Nanobody substitutions against a DUF1905 domain-containing protein

Target, a DUF1905 domain-containing protein from Actinomycetes: MEEKKFTAKLETTADDGAWTYITWPESAEFFGTRKSVKVAGTIDGQEFKTSFLPMGGGVHMLPVKAAILSAIDKKAGDTVEVHLKERL

Starting nanobody: QVQLVESGGGLVQAGGSLRLSCAASGYTRNIGIIGWFRQAPGKEREGVAAMGWRGSGTLYADSVKGRFTISRDKGKNTVYLQMDSLKPEDTATYYCAALIRIGRTTRVVQWGQGTQVTVSS

Predicted complex (target, then binder):
């Protein structure tokens, strides 16, 4: 897979901190699929390995674990840099 | 608008199983992601499992992997959470939630009312 960097805004499902996630409007075009895609990469330099989950309309969602948020000291509303390194 | 109604909660002994249902109604065509969350007394609400409404792919909290399975009936607007090998720490109110697309970049979250799961030792 071609490596890719992009910025995204952290979003949340609820004010009480249920899930924090990002979306990527160009994702289906980049991946060539509307199915889930497992990837490895970094968010603000913090490593992750998880799946982009399709949400329709050519967009995928990526949940961001609390451990990553703590390490980068960010929350919903903040912008992060995503670096996709490998499609698994 | 979308309405979500959970059912299937109850009291069960440790090691037992329960199956939760979430019936979605209204304008469900724009649901992107649907999932299950839970909140135990005195704790923050946490994500349990999620799946794409129309696509493949599931996500699970580490604490439930291998024990819980999220699924959806093809042709029905009902999502299930199969909970096996239940533990007392799984005791919580379980909520269904949908991440609904509005256009390309706007999203809203619709919550259900919750259903109680109590696991006794």
């Amino acid at each position: 897979m071609e490596e890719k960097k992009f910025t995204a805004k952290l979003e949340t499902t609820a004010d009480d901190g249920a899930w924090t996630y990002i979306t990527w409007p160009e994702s289906a075009e980049f991946f060539g699929t509307r199915k889930s895609v497992k990837v490895a990469g970094t968010i603000d330099g913090q490593e992750f390995k998880t799946s982009f989950l399709p949400m329709g309309g050519g967009v995928h969602m990526l949940p961001v674990k609390a451990a990553i948020l703590s390490a980068i000291d960010k929350k919903a509303g903040d912008t992060v840099e995503v670096h996709l390194k490998e499609r698994l | 608008q979308v309405q979500l109604v959970e059912s299937g909660g109850g009291l069960v002994q440790a090691g037992g199983s329960l199956r939760l249902s979430c019936a979605a109604s209204g304008y469900t065509r724009n649901i992107g992601i649907i999932g299950w969350f839970r909140q135990a007394p005195g704790k923050e609400r946490e994500g349990v499992a999620a799946m794409g409404w129309r696509g493949s792919g599931t996500l699970y909290a580490d604490s439930v992997k291998g024990r819980f399975t999220i699924s959806r009936d093809k042709g029905k607007n009902t999502v299930y959470l199969q909970m096996d090998s239940l533990k007392p720490e799984d005791t919580a109110t379980y909520y269904c939630a949908a991440l609904i697309r509005i256009g390309r970049t706007t999203r809203v979250v619709q919550w259900g009312q919750g259903t109680q799961v109590t696991v006794s030792s």

The site was a stretch of the target's β-strands and the loops beside them. The strands presented a hydrophobic surface of Y21, L53, P54, M55, M61 and P63, with E11 and T23 alongside, while a loop supplied T13, A14, D16, A18 and W19. In the starting design, binder I33, L59 and L99 lay across the hydrophobic surface, CDR3 arginines reached the target's E11 and M55, and framework residues met the W19 loop. Residues are numbered sequentially along each chain, without an antibody numbering scheme. Every structure and effect on binding here came from a structure prediction model, so these are presumably sensible estimates, but none was measured.

1. The first variant changed G to R at position 32 in CDR1, and was predicted to bind far more weakly than the starting design. The glycine had only grazed the target's P54 and M55, and with arginine the model could not settle on a binding pose. A long, charged side chain probably suited this nonpolar spot poorly. The starting design remained the running best.

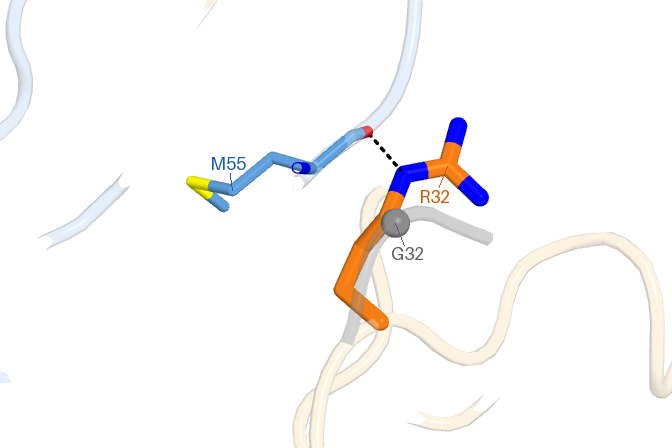
G to R at position 32 beside target M55, with the old side chain in gray, the new one in orange and target residues in blue. Here and below, any dashes link polar atoms that lie close in one sampled model; the description keeps to bonds found in a majority of the models.

2. Substituting R to S at position 107 in CDR3 was expected to hurt binding badly. The arginine had formed a salt bridge with target E11, hydrogen-bonded to T23 and rested against T23 and M55. Serine has neither the reach nor the charge for that role, which plausibly explains why no reliable pose emerged. R107 was retained.

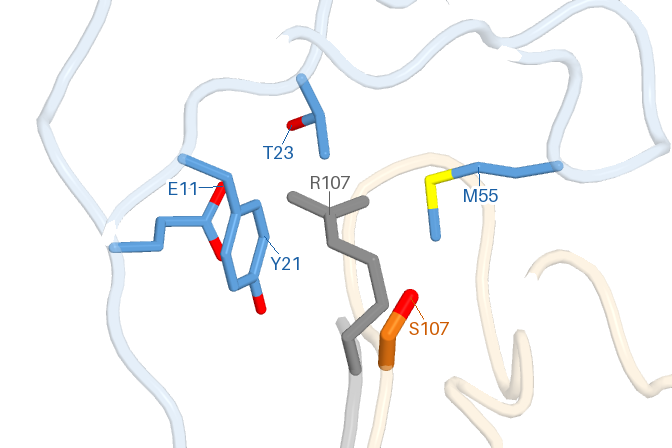
R to S at position 107, with target E11, Y21, T23 and M55.

3. With I to F at position 33 in CDR1, the variant came out behind in the prediction and was set aside. The isoleucine had nestled among target L53, M55 and M61, whereas the phenylalanine variant could not be placed with confidence. Both residues are hydrophobic, so the likely problem was shape, with a broad, rigid ring replacing a compact branched chain.

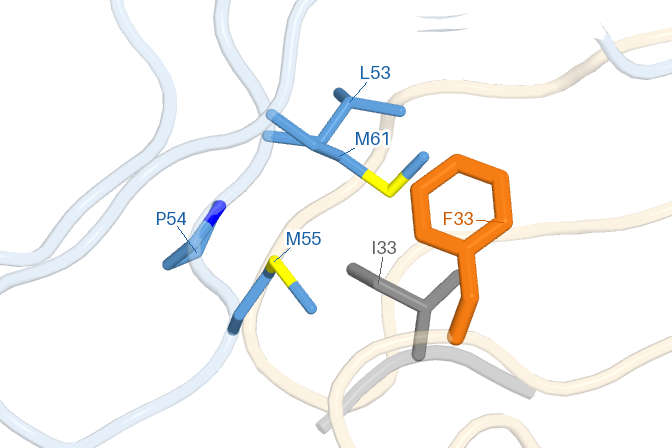
I to F at position 33, with target L53, P54, M55 and M61.

4. This variant combined A to G at position 50, L to R at 59, R to L at 101 and R to H at 104. Predicted binding was much weaker, and there was no dependable pose. In the running best, A50 had touched target W19, L59 had covered L53 and P63, and R101 had hydrogen-bonded to the M55 backbone; R104 was peripheral. Putting a charge on the hydrophobic surface and removing that hydrogen bond were both plausible costs, but they could not be separated. None of the substitutions was kept.

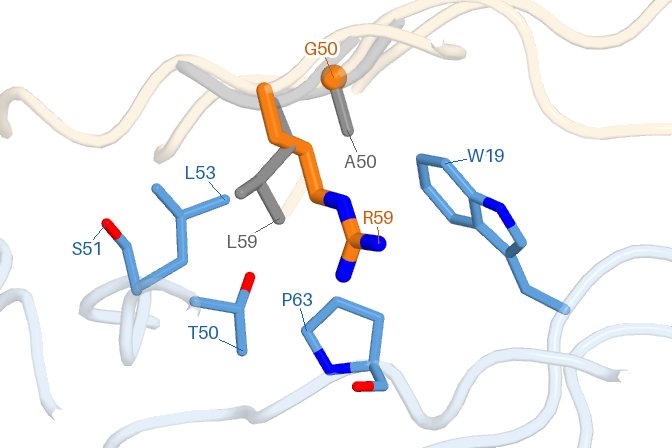
L to R at position 59 and A to G at 50, laid onto the earlier design's pose, with target W19, L53 and P63.

5. Next came G to M at position 32, I to Y at 33, G to V at 57 and V to Y at 109, a set that fell far behind in the prediction and was dropped. Every side chain grew, including those of I33, against target L53, M55 and M61, and V109, against T13. No convincing complex formed. The aromatic ring at 33 echoed variant 3, although crowding at any of the other positions could have contributed.

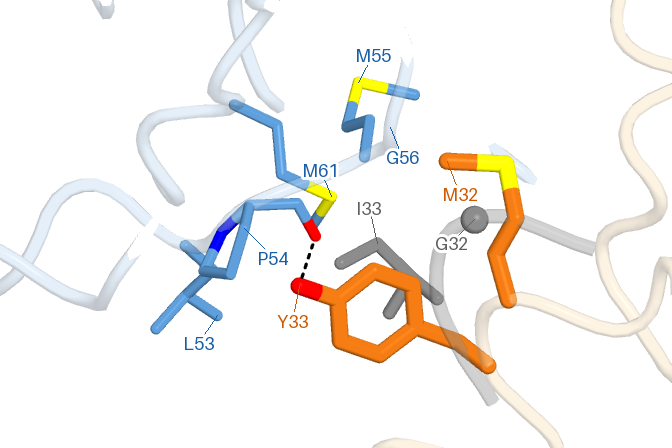
I to Y at position 33 and G to M at 32, with target L53, P54, M55 and M61.

6. The substitution G to S at position 52 in CDR2 was expected to help binding. The glycine had made only glancing contact with target L53 and P54. Serine sat against P54 and hydrogen-bonded to its backbone, suggesting that a small hydroxyl side chain could satisfy an exposed backbone group without crowding it. Binder W111 lost its contact with target A14, but the variant became the running best.

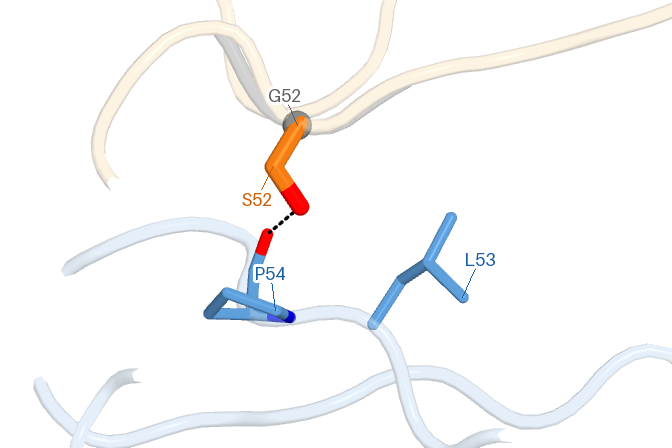
G to S at position 52, with target L53 and P54.

7. On that background, G to S at position 32, S to E at 56, G to A at 57 and R to F at 101 gave a variant predicted to bind much more weakly. The first three positions had only skimmed the target, whereas R101 had lain along target M55 and G56 and hydrogen-bonded to the M55 backbone. A phenylalanine side chain cannot donate such a bond. With no trustworthy pose and several simultaneous changes, however, the cause stayed open, and the running best stood.

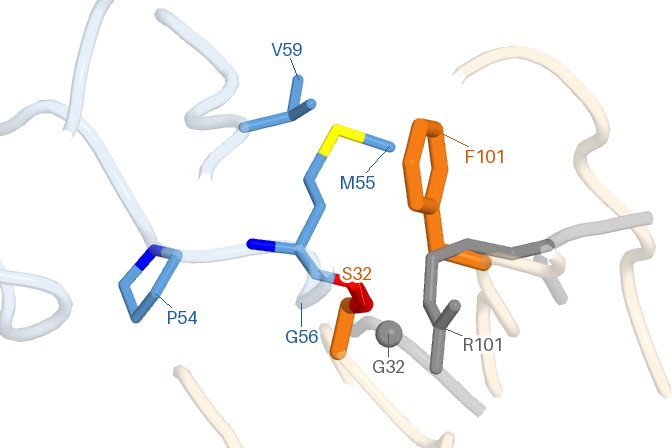
R to F at position 101 and G to S at 32, with target P54, M55 and G56.

8. The combination of G to S at position 32, G to D at 57, L to F at 59 and R to G at 107 was expected to hurt considerably. Here the binder shifted on the target. D57 gained hydrogen bonds to target S36 and S51, and binder A97, L99 and V109 met W19, while S32 made no consistent contact. F59 kept L53 but gave up leucine's contacts with W19 and P63. Glycine at 107 removed the salt bridge to E11 and the hydrogen bond to T23, and binder S52 lost its bond to P54. The new contacts apparently could not pay for these losses, and the variant was not carried forward.

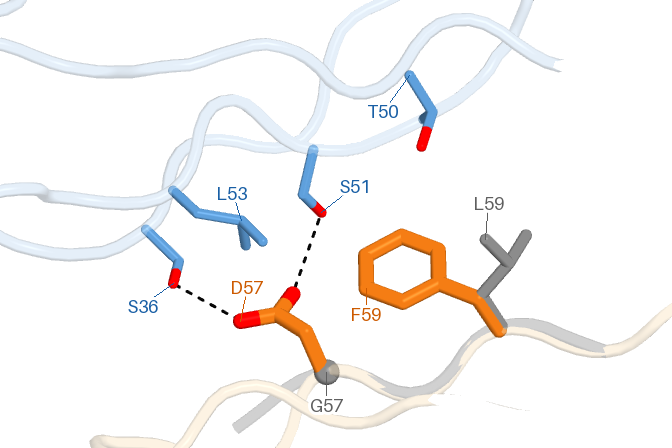
L to F at position 59 and G to D at 57, with the old binder laid onto the new pose, beside target S36, S51 and L53.

9. Predicted binding was far weaker after S to A at position 52, S to N at 56, R to D at 101 and R to P at 107. Position 56 had been marginal, but the other substitutions removed the side chains that bonded to the target's P54 backbone, M55 backbone, E11 and T23. They also made CDR3 considerably less positive near the acidic E11. The model found no credible pose, and the running best was unchanged.

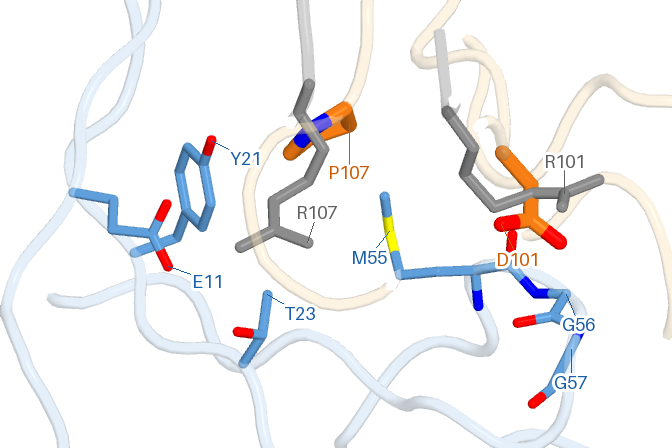
R to P at position 107 and R to D at 101, with target E11, T23, M55 and G56.

10. A variant carrying I to K at position 33, M to F at 51, G to I at 57 and L to M at 59 came out a long way behind in the prediction and was discarded. All four original residues had been near target L53, with I33 and L59 in firm contact. Lysine at 33 would have brought a charge among L53, M55 and M61, making it a reasonable suspect, but the uncertain pose left the added bulk at 51 and 57 equally untested.

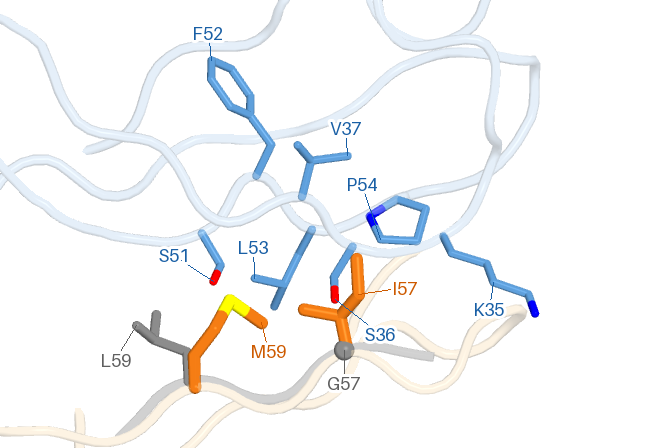
L to M at position 59 and G to I at 57, laid onto the earlier design's pose, with target S36, S51 and L53.

11. Together, G to L at position 32, S to G at 52, G to K at 57 and L to T at 59 were expected to weaken binding greatly. The model offered no firm placement. Reverting 52 removed the hydroxyl that bonded to target P54, and threonine offered less hydrophobic surface than leucine to W19, L53 and P63. Lysine at 57 would also have been near the target's positively charged K35 and K38. No single substitution could be blamed, and none was adopted.

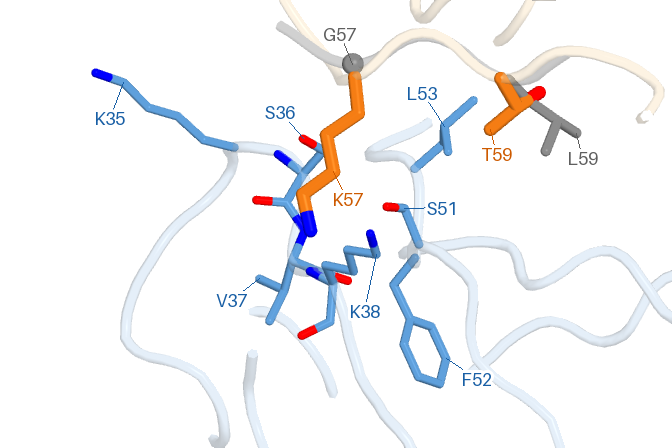
L to T at position 59 and G to K at 57, laid onto the earlier design's pose, with target K35, S36, K38 and L53.

12. With R to K at position 54, S to I at 56, L to Y at 59 and L to V at 99, the binder was predicted to bind more weakly. Y59 preserved the contacts with target W19, L53 and P63, and the backbone of I56 gained a hydrogen bond to that of S36. However, K54 lost even arginine's light touch on P54, and the shorter V99 only brushed Y21 and M55, where leucine had sat firmly. Binder R45 also lost its salt bridge to target D16. Looser CDR3 packing may have contributed, and the S52 design stayed the running best.

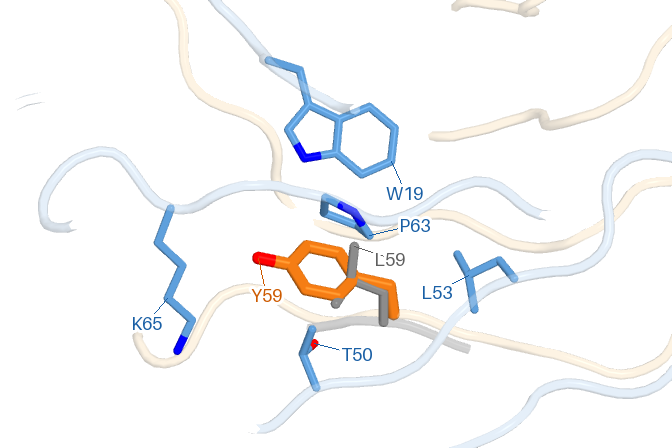
L to Y at position 59, with target W19, L53 and P63.

13. The substitutions G to L at position 32, R to V at 54, G to A at 55 and S to E at 56 came out ahead in the prediction. All four positions had previously made little or no contact. Now L32 and V54 both pressed against target M55, A55 met P54, and E56 formed a salt bridge with K35 and a backbone-to-backbone hydrogen bond with S36. Around the target's W19 loop, binder A97 and L99 took up contact with W19, while A50, F37 and R45 lost contacts with W19, A18 and D16, respectively. Binder K65 came close to the like-charged target K38. Fuller nonpolar cover of P54 and M55 was a plausible source of the gain, though the credit belonged to the set: L32 and E56 had each appeared in an unsuccessful combination. This variant became the running best.

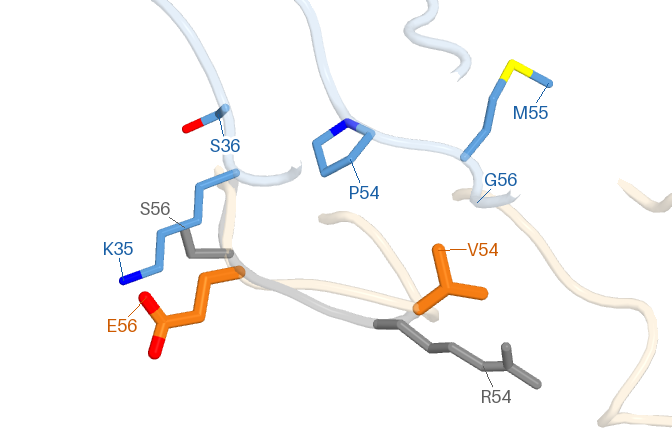
S to E at position 56 and R to V at 54, with target K35, S36, P54 and M55.

14. Changing V to N at position 108 in CDR3 left predicted binding essentially unchanged. Both side chains only skirted target T13, so polarity probably mattered little at this edge of the interface. Valine was kept.

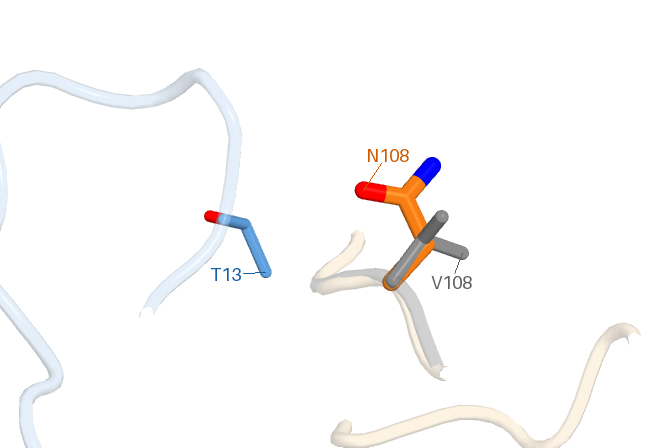
V to N at position 108, with target T13.

15. T to A at position 58 in CDR2 was expected neither to help nor to hurt appreciably. Alanine, like threonine, made only faint contact with target S36, S51 and L53, suggesting that the hydroxyl contributed little. Binder W111, which was touching target A14 again in the running best, lost that contact with no evident cost. The substitution was not adopted.

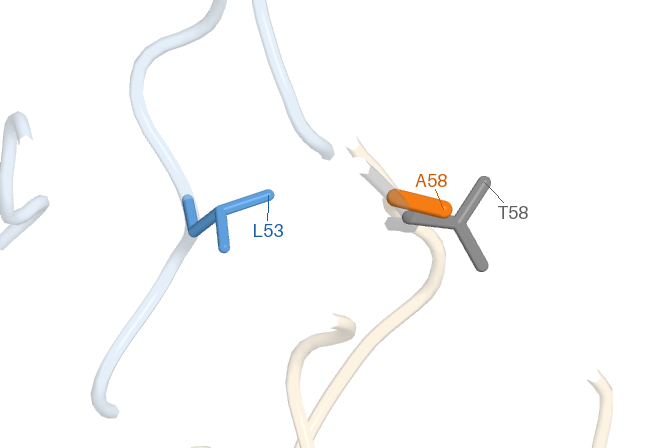
T to A at position 58, with target L53.

16. With E to P at position 56, the variant came out about level in the prediction. Proline lost the salt bridge to target K35, but still leaned on that residue and kept the backbone hydrogen bond to S36. The exposed charge pair therefore seemed dispensable, unless proline made up for it by stiffening the loop. The running best kept E56.

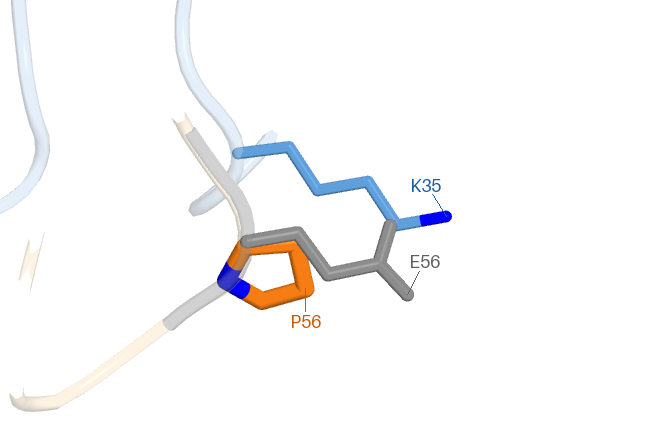
E to P at position 56, with target K35.

17. Predicted binding was weaker with A to L at position 97, at the base of CDR3. Leucine touched target W19 just as alanine had, but binder V109 lost its backbone hydrogen bond to T13 and W111 parted from A14. The larger side chain may have wedged the target's loop away from the binder. Since the A14 contact had been lost harmlessly before, the hydrogen bond was the more telling loss. Alanine was retained.

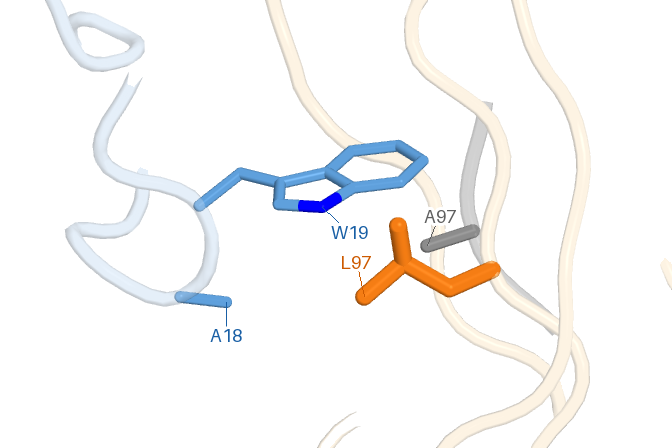
A to L at position 97, with target A18 and W19.

The best design overall was variant 13, which carried S52 from variant 6 together with L32, V54, A55 and E56. It was predicted to bind far more tightly than the starting design, with a confidently modelled interface.

Final nanobody: QVQLVESGGGLVQAGGSLRLSCAASGYTRNILIIGWFRQAPGKEREGVAAMSWVAEGTLYADSVKGRFTISRDKGKNTVYLQMDSLKPEDTATYYCAALIRIGRTTRVVQWGQGTQVTVSS

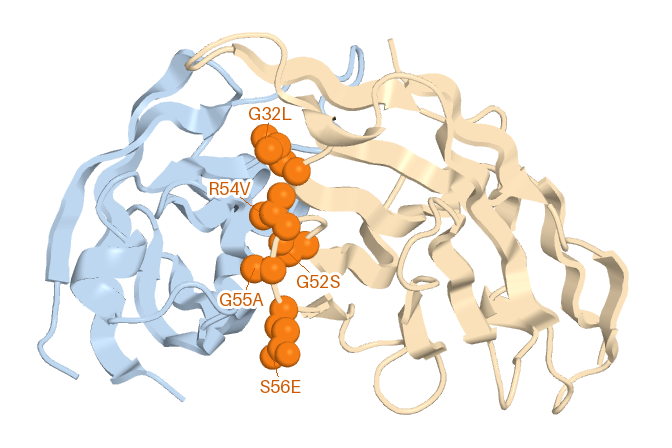
The final complex, with the target in pale blue, the binder in pale orange and the side chains that differ from the start as orange spheres.

The predictions favored a binder that covered the target's L53, P54 and M55 with aliphatic side chains. Isoleucine at 33 sat at the center, with leucine at 59 over L53 and P63, while L32, V54 and A55 helped as part of a set. Target W19 was best met by the small A97, flanked by F37, L99 and V109. The polar interactions with the clearest support were serine at 52, bonding to the P54 backbone, and arginine at 107, paired with E11. Position 56 did about equally well with glutamate or proline, both of which kept the backbone bond to S36, and positions 58 and 108 tolerated the changes tried.

The predictions disfavored arginine at 32, an aromatic ring at 33, a short side chain at 107 and added bulk at 97. Every variant that replaced G57, L59 or R101 also fell behind, but always with other substitutions present, and R101 made no firm contact in the final model, so those are weaker warnings.